Client: An aspartate sits in a loop of my target, a DUF4258 domain-containing protein from Bdellovibrionales, with several antibody side chains gathered around it.

The target sequence is: MPIKKVTVIQDVITALEGGALIPSKHALLQMKERNIDLSDVEEAVYRAVREEQKDSLTEQGMDWKYAIRGMNDNGDKDLRLVVVYLDAPKMLLVTAIDKNK

The starting antibody Fv is: VH: DVQLQESGPSLVKPSQTLSLTCSVTGDSITSGSWSWIRKFPGNRLEYMGYVSKGGTTHYNPSLKSRISITRDTSKNQYYLDLNSVTTEDTATYYCANILRGYWGQGTLVTVSA VL: DIVLTQSPATLSVTPGNSVSLSCRASQSIDSVLHWYQQKSHESPRLLIKAVSTLASGIPSRFSGSGSGTDFTLSINSVETEDFGMYFCQQARNFLDTFGGGTKLEIK

This is the structural model for those sequences.
Amino acid sequence: MPIKKVTVIQDVITALEGGALIPSKHALLQMKERNIDLSDVEEAVYRAVREEQKDSLTEQGMDWKYAIRGMNDNGDKDLRLVVVYLDAPKMLLVTAIDKNK
Amino acid sequence: DVQLQESGPSLVKPSQTLSLTCSVTGDSITSGSWSWIRKFPGNRLEYMGYVSKGGTTHYNPSLKSRISITRDTSKNQYYLDLNSVTTEDTATYYCANILRGYWGQGTLVTVSA
Amino acid sequence: DIVLTQSPATLSVTPGNSVSLSCRASQSIDSVLHWYQQKSHESPRLLIKAVSTLASGIPSRFSGSGSGTDFTLSINSVETEDFGMYFCQQARNFLDTFGGGTKLEIK
């Protein structure tokens, strides 16, 4: 099993501020469908907690997918964000789910 | 560059409403969340509340019955009203976008008979 | 609500020495803790985001560490411009909370 990162929220913030948080095609579609913009994601990350029980391995089992959970400032979106590390400093946003649906 | 500037009276009498304006230039107030923070004599900071990009407000529970934060997007301004003030509300008041690290210079408001 | 307790209340240091400032949370806050500096007659200035990420333009002598309930701001080789108040801050569940502050002063 690959070793889990312990600085996930810090790394997501760094990636987001540096323009290196890359949404997947799937995440972009989810964001459009739910009217989630980048400011919602940023707001949620700055209030986020880890949801370690929602972490999973990638299909090949070589990397972790990391879950974080936070509310936007409006209070109308409770986001689960799932990220994967790419070549530093990049990260991939795989999933953006609004749990308030 | 984004700039925030507080304006309003420097002296308010007890039982009156303290009203302040924050004028924002260089960014739209609909792009993020905008806060009021105060610093008491003795250097303690208190977060008072914010208005979100969507116009939703969230207040410190200790102030909930007395505080109102509103905005005027056409003027790119947001406002603080604090009702029924006492001398314990004497503080330097700051407007801020905490997430972005933008702060006004602060304005001292003294509550005195 | 989360209470942030900063210690010591005052820290006297000779320039050139290193110091550490403590912030303890009443419950776990999973690495979303920020540090601010406020010098006399100035507005607060963001130093460190999310425990350890330096804000833009902040010198590398500042660093942050910690997790869960215990967080530390370190200043390596304090300079005369560093004296002032230091606050930790968190923003969980819609409300920001500030610690009581640590005054860093010349010894």

Consultant: That is the target's Asp73. Every structure and effect here is computed, with variants compared through their predicted interfaces, and nothing is measured. Numbering runs sequentially along each chain. Antibody residues are marked heavy-chain or light-chain, and all others are the target's.

Client: What does heavy-chain Arg100Phe with light-chain Phe94Asn do?

Consultant: Predicted affinity decreases sharply. Heavy-chain Arg100 forms a salt bridge with Glu42, and light-chain Phe94 rests against Met71 and Gly75. The variant has no reliable placement, so losing either the charge pair or the nonpolar contact could be responsible.

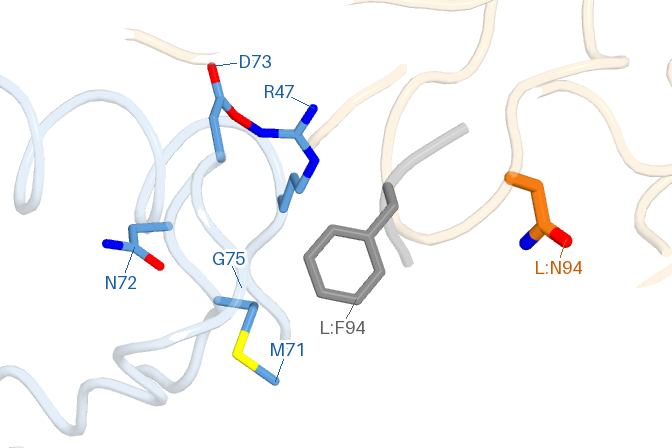
Light-chain Phe94Asn overlaid on the earlier pose near Met71 and Gly75, with the old side chain gray, the new one orange and target residues blue. Each close-up shows one of several predicted models, with close polar atoms joined by dashes; the text goes by what most predictions agree on, which may be fewer bonds.

Client: And light-chain Ser52Thr/Asn93Tyr?

Consultant: The modelled interaction gets weaker. The original residues only graze Gln10 and Arg47, and neither replacement holds a contact. The antibody shifts, and heavy-chain Ser52 loses its hydrogen bond to Asn74 while other contacts form, so the harm may be indirect.

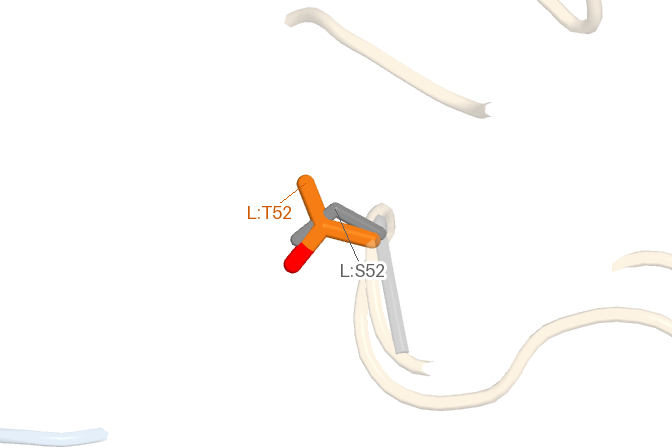
Light-chain Ser52Thr, with the old binder overlaid on the new pose and no target residue close enough to draw.

Client: What about heavy-chain Tyr50Glu/Ser52Thr/Lys53Phe?

Consultant: It is predicted to bind much more weakly. In the starting design, heavy-chain Tyr50 and Ser52 hydrogen-bond to the Asp73 backbone and Asn74 respectively, while heavy-chain Lys53 pairs with Asp37 and Asp40. No dependable pose emerges, but adding an acid and removing a base plausibly suits this acidic surface badly.

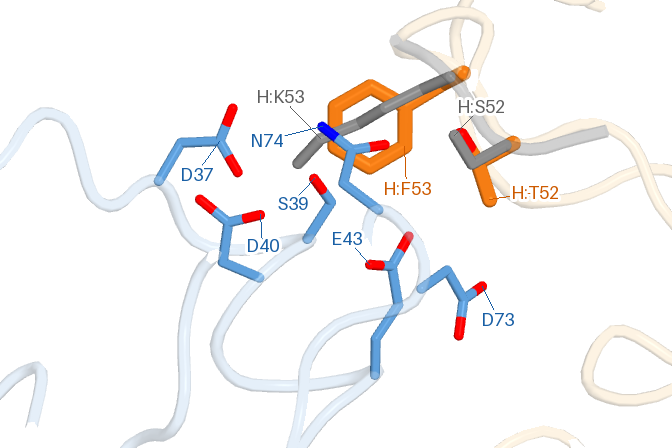
Heavy-chain Lys53Phe and Ser52Thr overlaid on the earlier pose, near Asp37, Asp40, Asp73 and Asn74.

Client: How does light-chain Asp30Leu fare?

Consultant: This mutation is predicted to weaken binding. The aspartate lies against Val49 and hydrogen-bonds to the Arg50 backbone. Leucine's side chain cannot make that bond and only brushes the loop, which likely explains the loss.

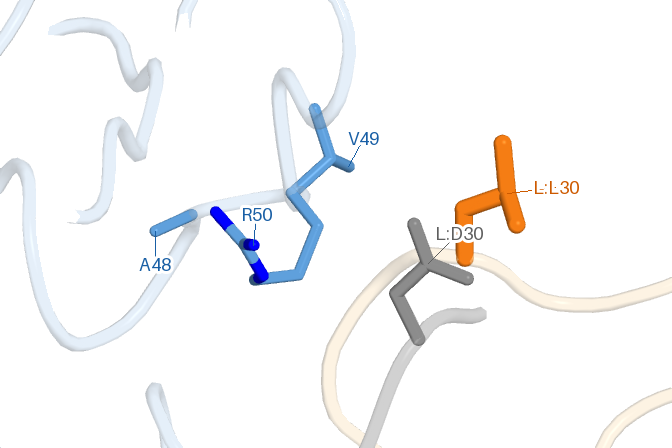
Light-chain Asp30Leu beside Ala48, Val49 and Arg50.

Client: And light-chain Thr53Leu?

Consultant: Predicted affinity increases, making this the best design so far. This CDR-L2 position trades a hydrogen bond to Thr14 for packing against Gln10 and Ile13, suggesting that this helix face suits an aliphatic side chain. New hydrogen bonds to Gln10 and Arg47 also appear elsewhere.

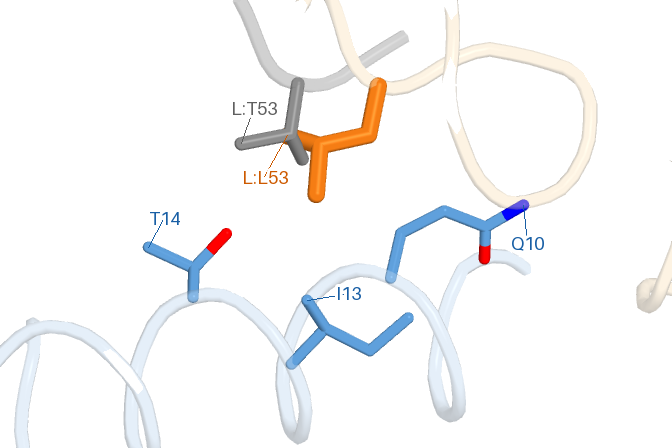
Light-chain Thr53Leu beside Gln10, Ile13 and Thr14.

Client: Building on that, what about heavy-chain Leu99Asn with light-chain Lys49Trp/Ala91Met?

Consultant: The modelled interaction gets far weaker. Beforehand, heavy-chain Leu99 nestles against Glu42 and Tyr46, light-chain Lys49 pairs with Glu17, and the backbone of light-chain Ala91 bonds to Arg47. With the new pose uncertain, lost packing, lost charge and added bulk are all possible causes.

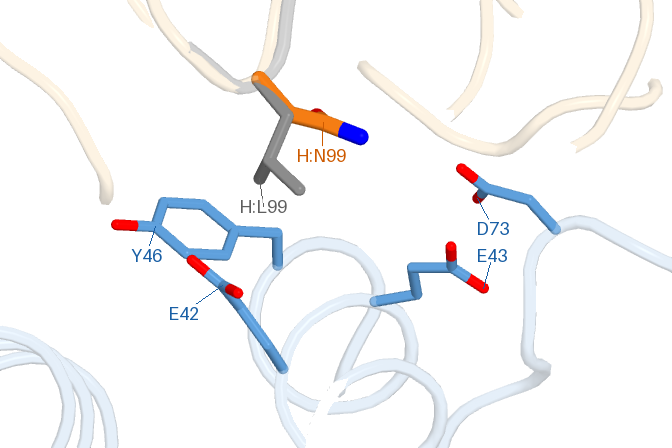
Heavy-chain Leu99Asn overlaid on the earlier pose, near Glu42, Glu43 and Tyr46.

Client: What happens with light-chain Val32Asp?

Consultant: Predicted affinity falls steeply. The valine sits against Arg47, so an acid might seem attractive, yet the variant finds no convincing pose. The position probably needs nonpolar packing, and burying a charge there would be costly.

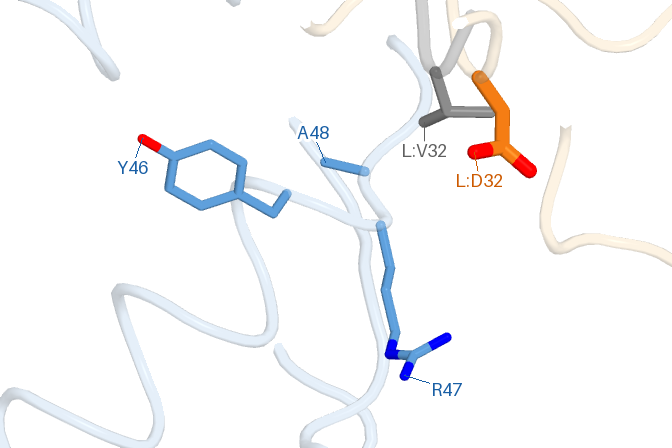
Light-chain Val32Asp overlaid on the earlier pose, near Tyr46, Arg47 and Ala48.

Client: And heavy-chain Lys53Asn with light-chain Val32Phe?

Consultant: Together they are predicted to weaken binding greatly, leaving the pose unresolved. Asparagine cannot replace the lysine's salt bridges, now with Asp40 and Glu43, and phenylalanine may be too large beside Arg47. Their effects cannot be separated.

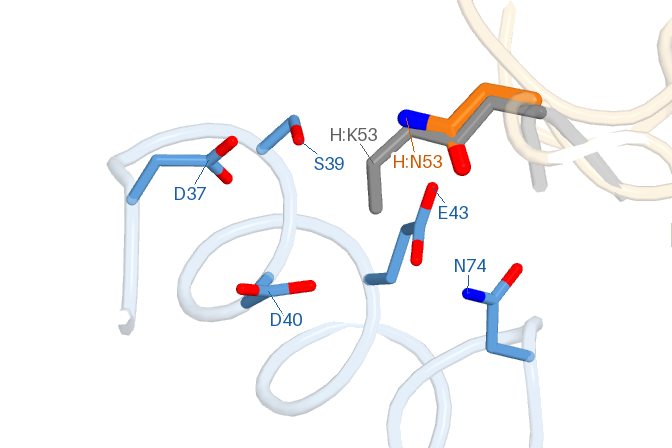
Heavy-chain Lys53Asn overlaid on the earlier pose, near Ser39, Asp40 and Glu43.

Client: What does light-chain Leu53Phe do?

Consultant: The variant is predicted to bind far more weakly. Leucine fits against Gln10 and Ile13, whereas phenylalanine yields no trustworthy pose. Both are hydrophobic, so the ring's size or shape is the likely problem.

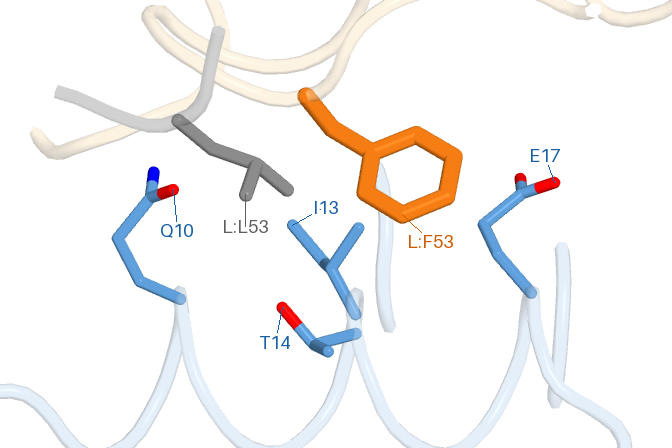
Light-chain Leu53Phe beside Gln10, Ile13, Thr14 and Glu17.

Client: How about heavy-chain Ser52Leu with light-chain Ala50Ser?

Consultant: Predicted affinity decreases greatly. Light-chain position 50 keeps its backbone bond to Gln10. The leucine still touches Asp73 and Asn74 but lacks serine's hydrogen bond to Asn74, and heavy-chain Tyr50 loses hold of Arg47 and Asp73. Disruption around that loop may be the cause, though either mutation could contribute.

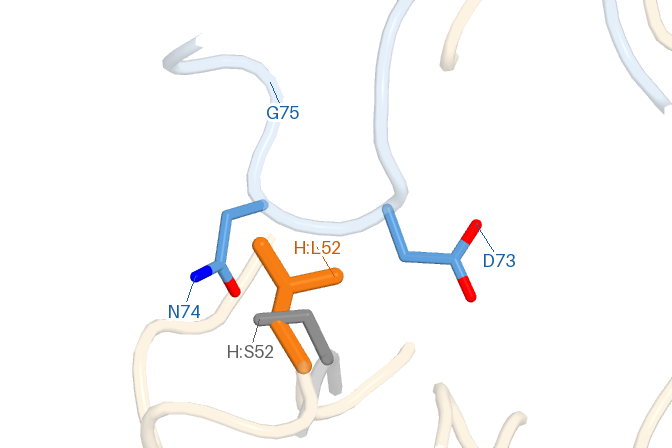
Heavy-chain Ser52Leu beside Asp73, Asn74 and Gly75.

Client: And heavy-chain Ser52Asn/Lys53Arg with light-chain Phe94Tyr?

Consultant: The modelled interaction becomes much weaker. The asparagine adds bonds to the loop backbone, and the arginine reaches Asp37, Asp40 and Glu43. However, the tyrosine loses phenylalanine's packing on Met71 and Gly75, and heavy-chain Tyr50 and His58 each lose a hydrogen bond. Those losses may outweigh the gains.

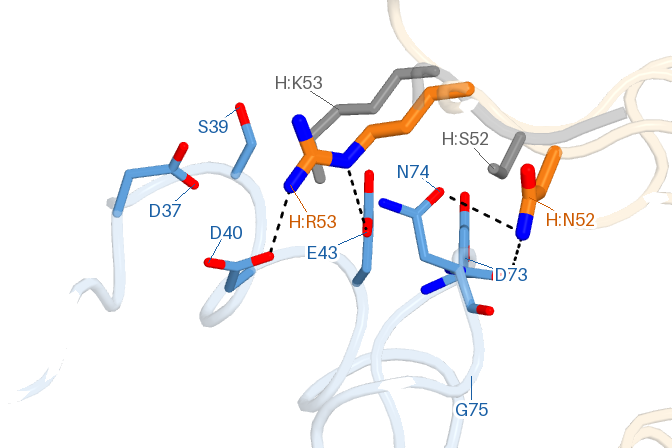
Heavy-chain Lys53Arg and Ser52Asn near Asp37, Asp40, Glu43, Asp73 and Asn74.

Client: What about heavy-chain Lys53Arg/Thr56Ile with light-chain Phe94Leu?

Consultant: This variant is predicted to bind more tightly and becomes the best design so far. The arginine adds Asp37 to the lysine's salt bridges with Asp40 and Glu43, and isoleucine lies against Asn74 as threonine did. The leucine keeps Met71 and touches Arg47 in place of Gly75. Broader charge pairing and a better nonpolar fit may both help, but no mutation earns sole credit.

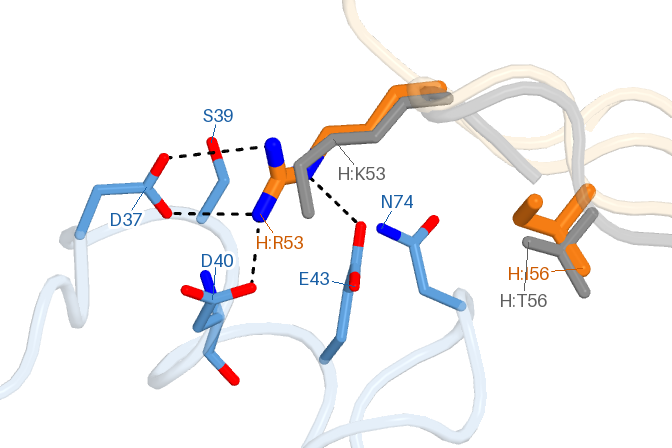
Heavy-chain Lys53Arg and Thr56Ile near Asp37, Asp40, Glu43 and Asn74.

Client: From there, what does heavy-chain Ser31Phe/His58Phe with light-chain Val32Ser do?

Consultant: Binding is predicted to weaken. Heavy-chain position 31 makes no lasting contact either way, while heavy-chain Phe58 settles against Asn74, which histidine only skims. Light-chain Ser32 swaps packing on Arg47 for a bond to the Ala48 backbone. That again hints that valine suits the spot, without isolating it.

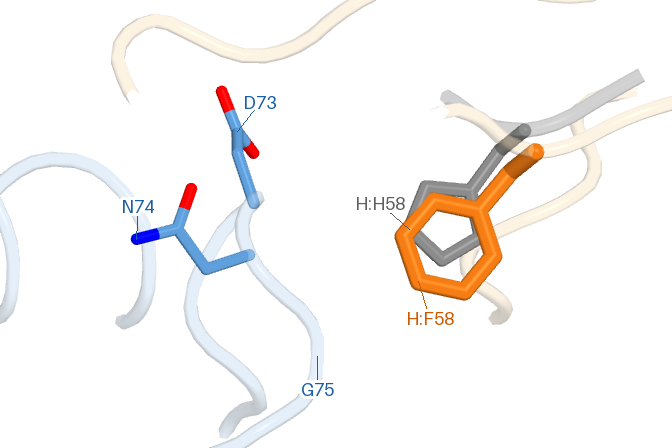
Heavy-chain His58Phe beside Asp73, Asn74 and Gly75.

Client: And heavy-chain Leu99Arg with light-chain Ser31Thr?

Consultant: The modelled interaction gets stronger, so this is now the best design so far. The arginine retains leucine's packing on Tyr46 but brings a like charge close to Arg47. The threonine, like serine, has only glancing contacts, and light-chain Leu94 gains Gly75. These contacts do not clearly explain the improvement.

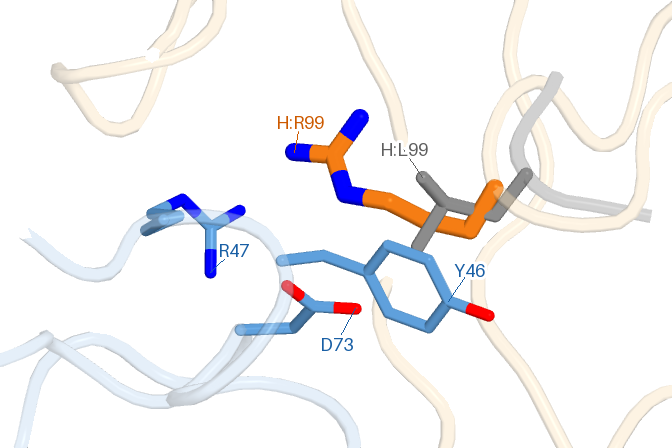
Heavy-chain Leu99Arg beside Tyr46, Arg47 and Asp73.

Client: On that design, what does heavy-chain Ser52Leu do alone?

Consultant: Predicted affinity decreases. Its hydrogen bond to Asn74 disappears again, and heavy-chain Ser33 stops packing on Asp73. New contacts elsewhere apparently fail to compensate, suggesting that a small polar residue fits this loop best.

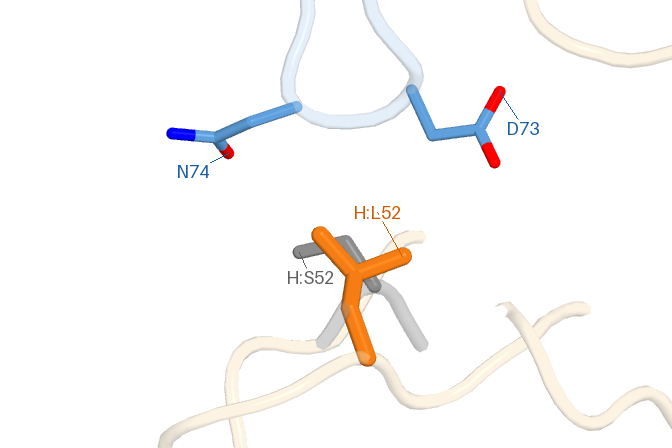
Heavy-chain Ser52Leu beside Asp73 and Asn74.

Client: And heavy-chain Tyr50Phe?

Consultant: Predicted affinity is essentially unchanged, and the tyrosine stays. The bond to the Asp73 backbone goes while the ring's packing remains, so the hydroxyl seems dispensable here.

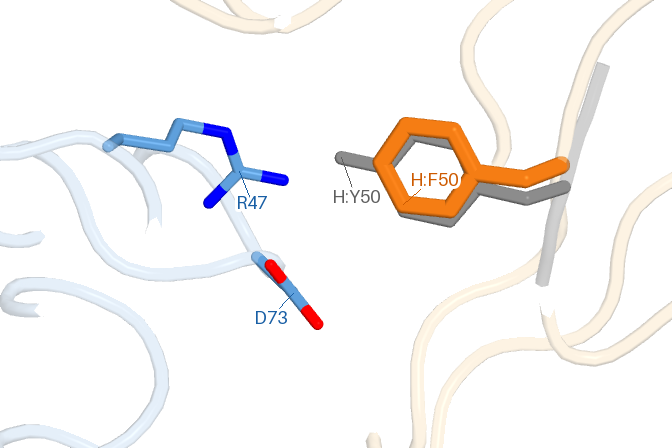
Heavy-chain Tyr50Phe beside Arg47 and Asp73.

Client: Which design is best overall?

Consultant: The one combining heavy-chain Lys53Arg/Thr56Ile/Leu99Arg with light-chain Ser31Thr/Thr53Leu/Phe94Leu. It is predicted to bind far more tightly than the starting design, with a confidently modelled interface.

Its sequence is: VH: DVQLQESGPSLVKPSQTLSLTCSVTGDSITSGSWSWIRKFPGNRLEYMGYVSRGGITHYNPSLKSRISITRDTSKNQYYLDLNSVTTEDTATYYCANIRRGYWGQGTLVTVSA VL: DIVLTQSPATLSVTPGNSVSLSCRASQSIDTVLHWYQQKSHESPRLLIKAVSLLASGIPSRFSGSGSGTDFTLSINSVETEDFGMYFCQQARNLLDTFGGGTKLEIK

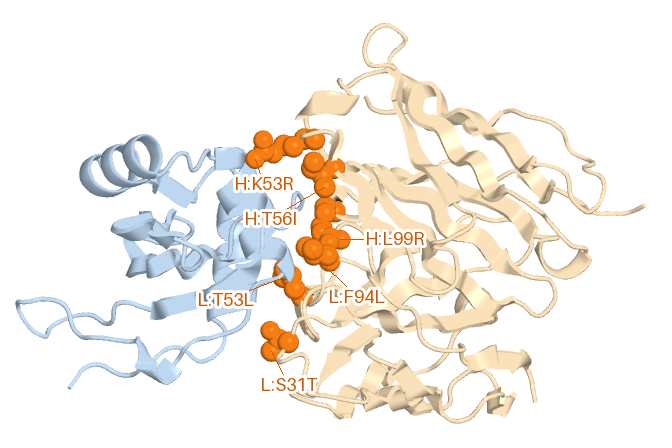
The whole final complex, with the target pale blue, the binder pale orange and side chains differing from the start as orange spheres.

Client: So what does this target want from a binder?

Consultant: The predictions favor positive charge facing its acids: heavy-chain Arg53 at Asp37, Asp40 and Glu43, heavy-chain Arg100 at Glu42, and light-chain Lys49 at Glu17, although these positions change only in combinations. The Asp73 and Asn74 loop suits small hydrogen-bonding residues at heavy-chain 33 and 52, with an aromatic ring at heavy-chain 50. The Arg50 backbone suits an acceptor such as light-chain Asp30.

They also favor moderate aliphatic side chains: light-chain Leu53 on Gln10 and Ile13, light-chain Val32 on Arg47, and probably light-chain Leu94 on Met71. Tyr46 accommodates leucine or arginine at heavy-chain 99. They argue against phenylalanine at light-chain 53, aspartate at light-chain 32, and leucine at light-chain 30 or heavy-chain 52.